Antibody Fv design against aspartate 1-decarboxylase

The target is aspartate 1-decarboxylase from Chloroflexota, possibly one domain of it: MLVSMLRAKLHQARVTGADINYVGSITIDQDLLREVGMVPYERVLIASIESGARFETYIIEGPAGSGVIELNGAAARLVDIGDRLIIMAFTLSPFPPPKEWAPRVVVLDEKNQVVSVASEGVFPDATGN

The starting Fv, numbered sequentially along its heavy (H:) and light (L:) chains: VH: QVQLQESGPGLVKPSETLSLTCTVSGFSYKVKKMHWVRQAPGKGLEWLGVIYSGGTADYNTPFTSRLTISVDTSKNQFSLKLSSVTAADTAVYYCARREQSGFEHWGQGTLVTVSS VL: EIVLTQSPDFQSVTPKEKVTITCRASQSVRSVLHWYQQKPDQSPKLLIKHANELESGIPSRFSGSGSGTDFTLTINSLEAEDAATYYCQQSYNISSTFGQGTKLEIK

This is the structural model for those sequences.
Amino acid sequence: MLVSMLRAKLHQARVTGADINYVGSITIDQDLLREVGMVPYERVLIASIESGARFETYIIEGPAGSGVIELNGAAARLVDIGDRLIIMAFTLSPFPPPKEWAPRVVVLDEKNQVVSVASEGVFPDATGN
Amino acid sequence: QVQLQESGPGLVKPSETLSLTCTVSGFSYKVKKMHWVRQAPGKGLEWLGVIYSGGTADYNTPFTSRLTISVDTSKNQFSLKLSSVTAADTAVYYCARREQSGFEHWGQGTLVTVSS
Amino acid sequence: EIVLTQSPDFQSVTPKEKVTITCRASQSVRSVLHWYQQKPDQSPKLLIKHANELESGIPSRFSGSGSGTDFTLTINSLEAEDAATYYCQQSYNISSTFGQGTKLEIK
């Protein structure tokens, strides 16, 4: 039996761009992707704190150190620039899951700089390390 | 339909604080953020800032030292305070709602005159 | 900061003519540019969103075009009720800005 578990989360990511006429999905600063353990083309669940919208999309890598969090195309109809997002990645675990399951949570400030990393407990990262 | 109404004193003395309230009514869910825009008589539109539901605000750069925008989400009520006003702050002040595009909803505006 | 420069500042126009108003951004705003109409003693009214999308309830004689730095609002077959001031506005950055306005009058 498999259960879907939260493995990684970017918390309070500020939208830096939203253009319905541009190509894309969610573009995320590659330094932030490395900090949280997410990868290009990974499916993520996104919740907007401001609008309450919840939707799924896939990740495109953005310029390192830029702080970019950009939603383009159809997803841009669900958010606005400056809105705060919760970006979540899930994985499948055998039930029961490892006893010390602890998702990697990265909290951002208003400029999308890392404020804290939650590393309580240890769980397998996506690379098996 | 959503209705936005600005209110506050129409006359403010120089060096004092301008204080306005935007009350939101006429729809079934709570507004999560609000923008403020002003227009000096005979002049163009000037964006002042935005307040989000969590209490964080963004301000237009010239106003960062004088402007405070706040929200009481339990009352759907938004407030603006502009300190140390001068005659240059005489304007019609609007609250305006923008979710994912341009400003779709505007209040009727309230004229604030800064005069001794 | 992104500066939007409109042209012309003022135009006196004949009814039923085609009217073109331009907005130039100091840097790219992609397609995140909107157009407003404001009549005397009224609040601004959204006409065009995202450069070219007509807002619900706006007459089809209004249209928008452009991307990047150069944008155009077009009024095909101007009507008397279109006498107003028109503003462009970008929301590409959090710190939004407006153009200085273009006033249209009827000859």

All structures and binding effects described here are computed, so however reasonable they seem, they are predictions and not measurements.

(1) The first candidate combines H:Arg98→Lys, L:Asn93→Trp and L:Ile94→Val, and ranks lower than the starting design, which remains the incumbent. Originally, H:Arg98 in CDR-H3 forms a salt bridge with target Asp80. In CDR-L3, L:Ile94 rests against target Ile81 and Gly82, while L:Asn93 only grazes target Ile81. Lysine and valine preserve charge and hydrophobicity but have less reach, and tryptophan adds bulk. The candidate cannot be placed reliably on the target, so which change matters is unknown.

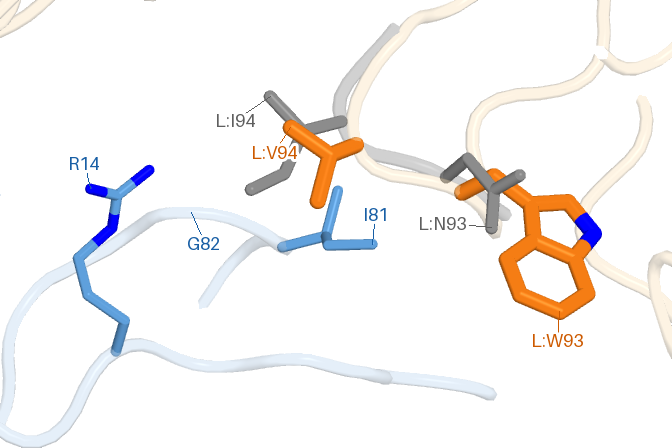
L:Ile94→Val and L:Asn93→Trp are overlaid near target Arg14, Ile81 and Gly82, with old side chains gray, new ones orange and target residues blue. Dashes in these pictures mark polar contacts in a single prediction; the description keeps to bonds found in a majority of the models.

(2) H:Lys32→Asn with L:Ser91→Leu is predicted to diminish binding. H:Lys32 in CDR-H1 lies against target Glu50, and L:Ser91 in CDR-L3 brushes target Ile81. No dependable pose emerges for the candidate. Removing a positive charge near a carboxylate could be costly, as could fitting leucine into the space of a serine.

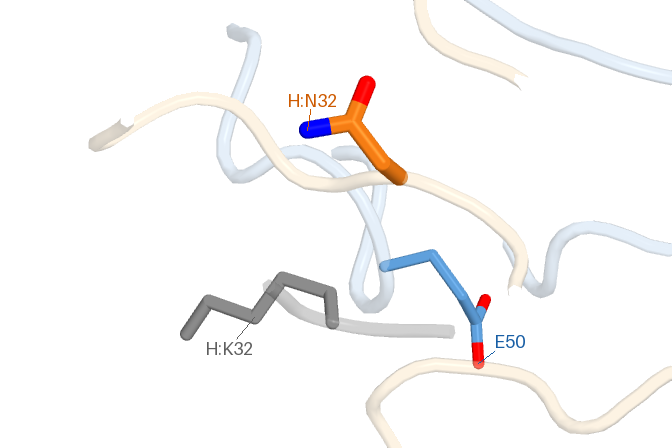
H:Lys32→Asn is overlaid beside target Glu50.

(3) Pairing H:Thr56→Leu with L:Arg30→Lys is computed to be unfavorable. H:Thr56 in CDR-H2 has no persistent target contact, whereas L:Arg30 in CDR-L1 lies against target Asp19 and Tyr22 and forms a salt bridge with target Glu70. Lysine may suit that site poorly, but the new binding geometry is uncertain and leucine could equally be responsible.

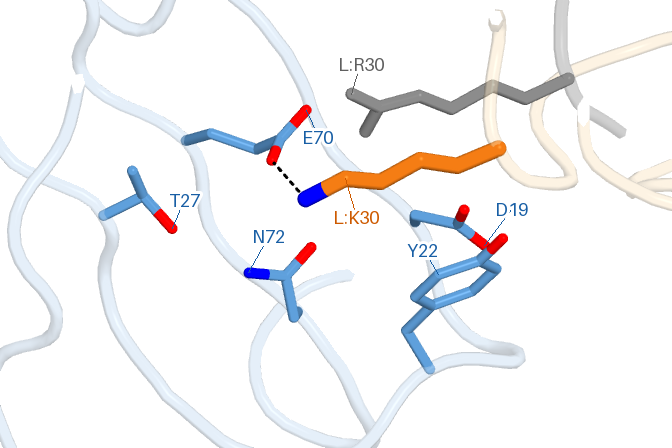
L:Arg30→Lys is shown with target Asp19, Tyr22 and Glu70.

(4) H:Lys32→Gln and H:Tyr52→Leu together are predicted to destabilize the complex. Both original residues touch target Glu50, and H:Tyr52 in CDR-H2 also covers target Gly82. Glycine leaves the backbone exposed, which a flat ring may cover better than a branched leucine. Without a trustworthy pose, that remains an inference.

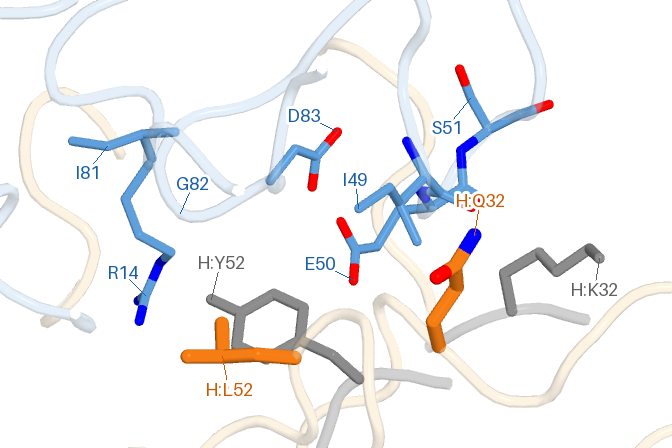
H:Tyr52→Leu and H:Lys32→Gln are overlaid near target Arg14, Glu50 and Gly82.

(5) H:Lys33→His and L:Tyr92→Lys together are predicted to boost binding greatly. In CDR-H1, H:Lys33 forms salt bridges with target Asp80 and Asp83. Histidine instead sits against target Asp80 and Gly82 and hydrogen-bonds to both the side chain and backbone of target Asp83, suggesting that a compact polar ring fits here better than a flexible charge. In CDR-L3, L:Tyr92 skims target Thr16 and Ile81, and its replacement skims Thr16 and Gly17, though the added charge may suit this acidic surface.

Elsewhere, H:Tyr52, H:Thr56 and H:Arg98 gain contact with target Arg14, Glu110 and Ile81, respectively. H:Lys32 and H:Tyr52 leave target Glu50, and L:Ser31 loses a backbone hydrogen bond to target Asp19. Neither mutation can take sole credit, and both pass into the new incumbent.

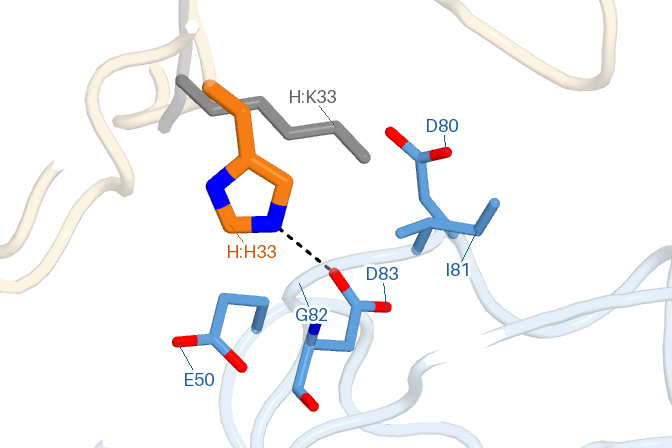
H:Lys33→His is overlaid among target Asp80, Gly82 and Asp83.

(6) With H:Thr56→Ser and L:Arg30→Gly, predicted binding is essentially unchanged, and the incumbent stays. Serine preserves the contact with target Glu110. Glycine gives up the arginine's salt bridges to target Asp19 and Glu70 and scarcely reaches Asp19 and Tyr22. Contacts of H:His33 with target Asp80 and H:Arg98 with target Ile81 also disappear. Gains may compensate: H:His33 hydrogen-bonds to the backbone of target Gly82, H:Ser53 settles against target Glu50, and L:Ser31 recovers its backbone bond to target Asp19.

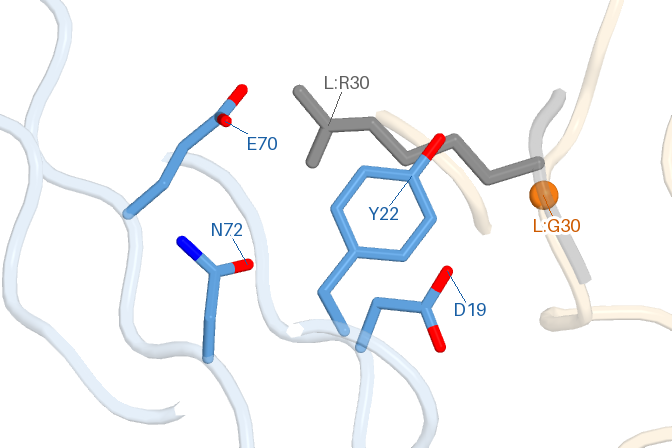
L:Arg30→Gly is shown beside target Asp19, Tyr22 and Glu70.

(7) The candidate carrying H:Tyr52→Arg, L:Ser31→Asp and L:Asn93→Ser ranks far lower. In the incumbent, H:Tyr52 lies against target Arg14 and Gly82, L:Ser31 in CDR-L1 hydrogen-bonds to target Asp19 and Asn21, and L:Asn93 grazes target Thr16 and Ile81. The new contacts cannot be assigned, but repulsion is plausible, since the mutations put arginine near arginine and aspartate near aspartate.

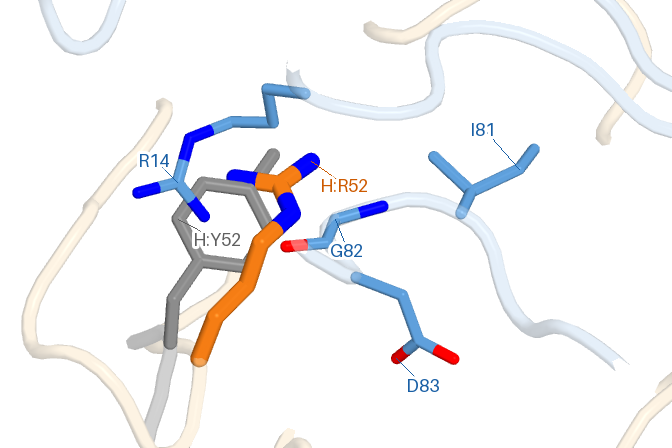
H:Tyr52→Arg is overlaid near target Arg14 and Gly82.

(8) H:His33→Arg plus H:Tyr52→Arg is predicted to destabilize the complex severely. The candidate replaces both the histidine bonded to target Asp83 and the ring against target Arg14 and Gly82, and it yields no reliable pose. Although arginine complements aspartate in charge, two long cations may crowd this patch and repel target Arg14.

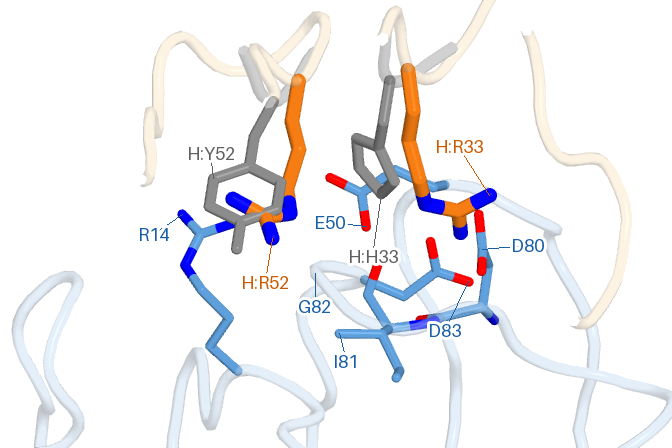
H:His33→Arg and H:Tyr52→Arg are overlaid near target Arg14, Asp80, Gly82 and Asp83.

(9) Combining H:Tyr52→Phe, L:Arg30→Lys and the reversion L:Lys92→Tyr is computed to be unfavorable. Phenylalanine keeps the contacts with target Arg14 and Gly82. L:Lys30 still touches target Tyr22 and pairs with Glu70 but loses Asp19, while L:Tyr92 remains marginal, near target Thr16 and Ile81. Poorer charge pairing by the light chain may explain the result, though no mutation is isolated.

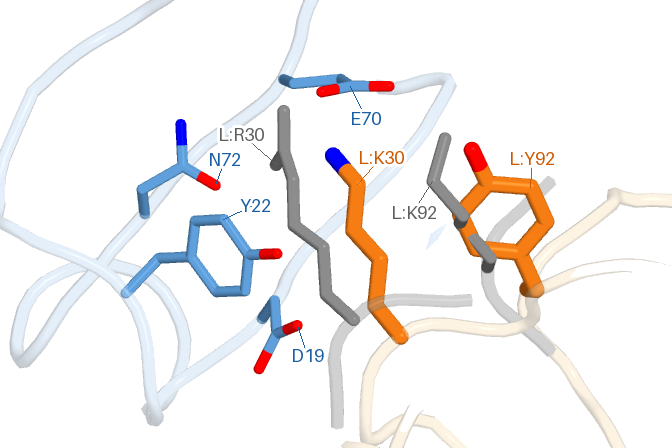
L:Arg30→Lys and L:Lys92→Tyr appear with target Asp19, Tyr22 and Glu70.

(10) H:Ser53→Ala with H:Arg98→Gly is predicted to diminish binding sharply. H:Ser53 in CDR-H2 hydrogen-bonds to target Glu50, and H:Arg98 pairs with target Asp80 while leaning on Ile81. Neither replacement has a side chain capable of those polar interactions, and glycine may also loosen CDR-H3. The candidate's placement is too uncertain to confirm either idea.

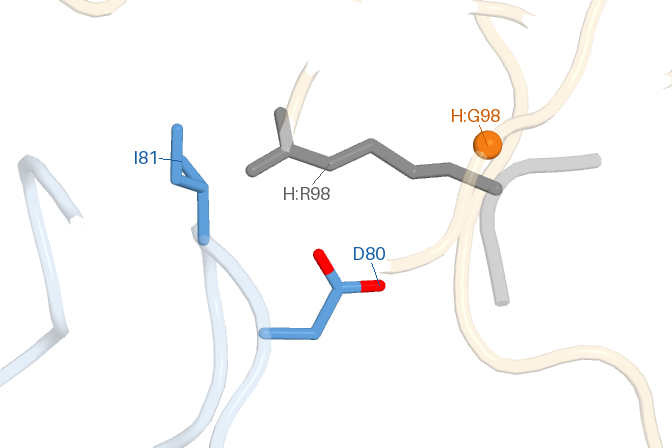
H:Arg98→Gly is shown beside target Asp80 and Ile81.

(11) After L:Arg30→Pro and L:Ile94→Leu, the candidate ranks far lower. L:Arg30 engages target Asp19, Tyr22 and Glu70, and L:Ile94 rests on target Thr16 in this incumbent. No convincing pose results. Because candidate 6 tolerates losing the arginine, proline's backbone constraint or leucine's different branching seems a likelier cause than lost charge alone.

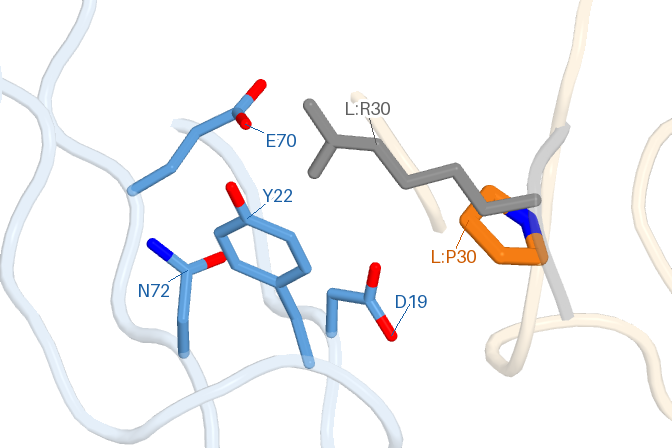
L:Arg30→Pro appears near target Asp19, Tyr22 and Glu70.

(12) H:Tyr52→Trp, L:Val32→Ile and L:Asn93→Met are jointly computed to be strongly unfavorable. Tryptophan retains target Arg14 and Gly82 and adds Ile81, isoleucine in CDR-L1 keeps the valine's contact with target Asp19, and methionine loses the asparagine's faint contacts. However, the binder shifts: H:His33 no longer rests on target Asp80, H:Arg98 loses its salt bridge there, and L:Arg30 leaves target Tyr22. Extra bulk may gain a local contact at the expense of the wider fit.

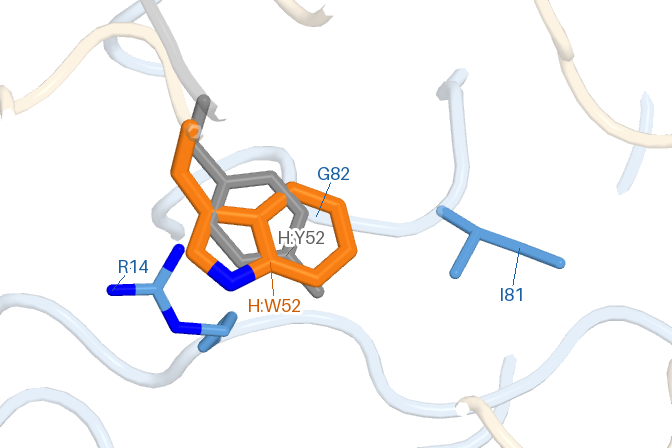
H:Tyr52→Trp is shown with target Arg14, Ile81 and Gly82.

(13) H:Arg98→His alongside L:Asn93→Lys is predicted to destabilize the complex greatly. Histidine is shorter than arginine and mostly neutral, so it probably cannot reproduce the contacts with target Asp80 and Ile81. Lysine meanwhile brings length and charge to a position that only skims target Thr16 and Ile81. With the pose unresolved, either could contribute.

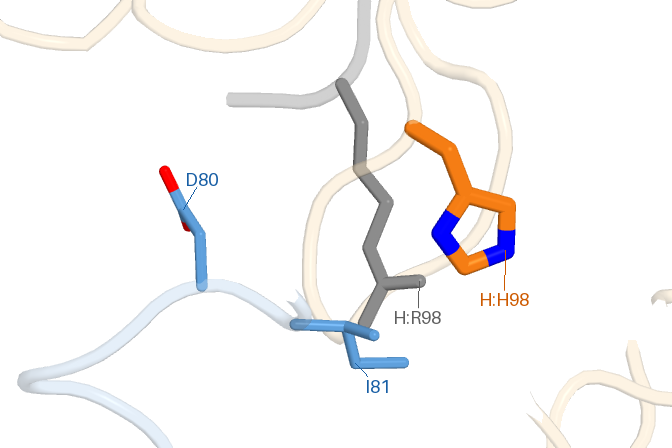
H:Arg98→His appears beside target Asp80 and Ile81.

(14) The candidate with L:Arg30→His and L:Asn93→Arg ranks lower. Histidine exchanges the salt bridges of L:Arg30 for a hydrogen bond to target Asp19 and lies against Asp19, Asn21 and Tyr22. L:Arg93 finds no lasting partner, and H:Arg98 leaves target Ile81. L:Lys92 takes over the salt bridges to target Asp19 and Glu70, so keeping those carboxylates paired is apparently insufficient.

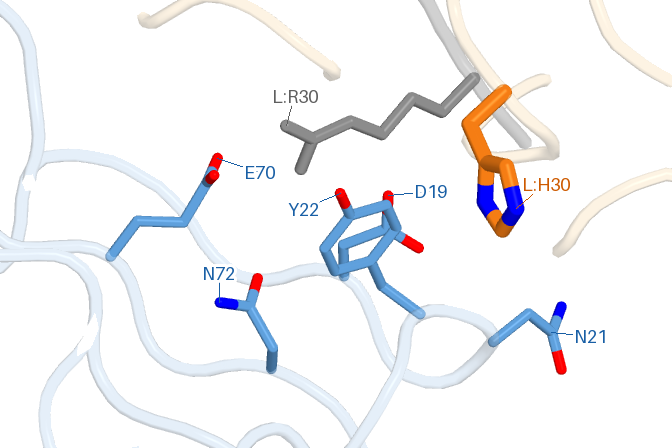
L:Arg30→His is shown among target Asp19, Asn21, Tyr22 and Glu70.

(15) H:Val31→Asn, H:Tyr52→Phe and H:Ser101→Asn together are predicted to stabilize the complex. Two positions without persistent contacts now engage: H:Asn31 in CDR-H1 meets target Glu50, and H:Asn101 in CDR-H3 hydrogen-bonds to the backbone of target Ala18. Phenylalanine retains target Arg14 and Gly82. H:Gln100 gains a backbone hydrogen bond to target Asp80, while H:His33 leaves that residue and H:Arg98 loses both its salt bridge and its contact with target Ile81. The new polar contacts may outweigh these losses, although individual contributions are unknown. All three mutations are kept.

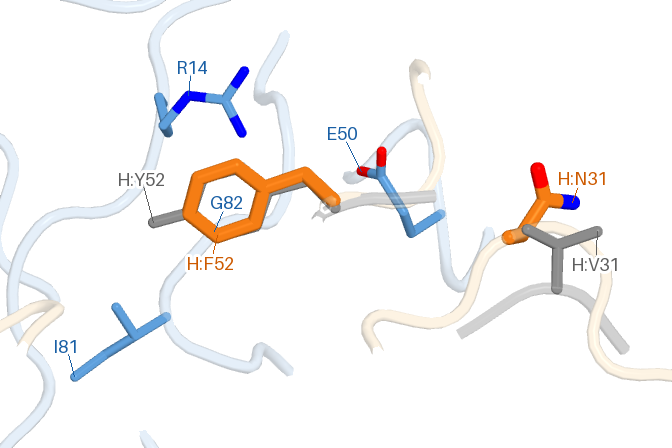
H:Tyr52→Phe and H:Val31→Asn appear with target Arg14, Glu50 and Gly82.

Candidate 15 is the best overall and ranks far higher than the start, with moderate confidence in its predicted interface. It carries H:Val31→Asn, H:Lys33→His, H:Tyr52→Phe, H:Ser101→Asn and L:Tyr92→Lys.

Its sequence is: VH: QVQLQESGPGLVKPSETLSLTCTVSGFSYKNKHMHWVRQAPGKGLEWLGVIFSGGTADYNTPFTSRLTISVDTSKNQFSLKLSSVTAADTAVYYCARREQNGFEHWGQGTLVTVSS VL: EIVLTQSPDFQSVTPKEKVTITCRASQSVRSVLHWYQQKPDQSPKLLIKHANELESGIPSRFSGSGSGTDFTLTINSLEAEDAATYYCQQSKNISSTFGQGTKLEIK

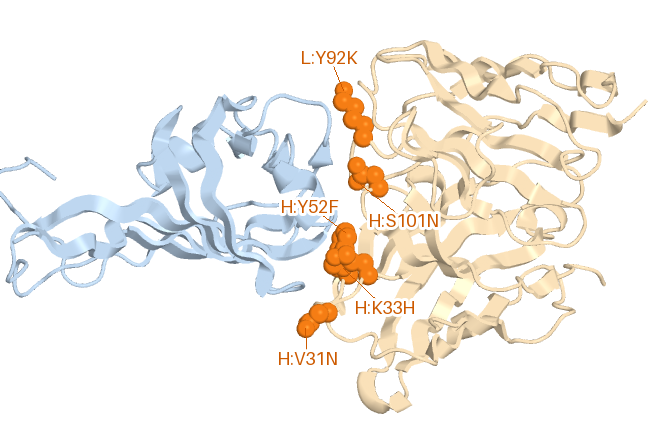
The whole final complex shows the target in pale blue and the binder in pale orange, with side chains that differ from the start as orange spheres.

On the heavy chain, the predictions favor a compact hydrogen-bonding ring, H:His33, against target Gly82 and Asp83, and a medium-sized aromatic, H:Phe52 or H:Tyr52, against target Arg14 and Gly82. Neutral polar residues surround them: H:Asn31 and H:Ser53 at target Glu50, H:Thr56 at target Glu110, H:Gln100 at target Arg77 and Asp80, and H:Asn101 at target Ala18. Keeping H:Arg98 looks prudent, although it is never replaced alone and its salt bridge is absent from the final model.

On the light chain, the favored design sets L:Arg30 against target Asp19, Tyr22 and Glu70, though glycine is tolerated there in one pairing. Small L:Ser31 and L:Val32 meet target Asp19, L:His50 covers target Ile20, acidic L:Glu53 pairs with target Arg77, and hydrophobic L:Ile94 rests on target Thr16 and Ile81.

The predictions disfavor candidates that put like charges beside target Arg14 or Asp19, replace H:Tyr52 with leucine or tryptophan, replace L:Arg30 with proline, lysine or histidine, or enlarge L:Asn93. Each caution rests on combined mutations, but together they suggest that this acidic surface rewards close fit and well-placed hydrogen bonds more than added positive charge alone.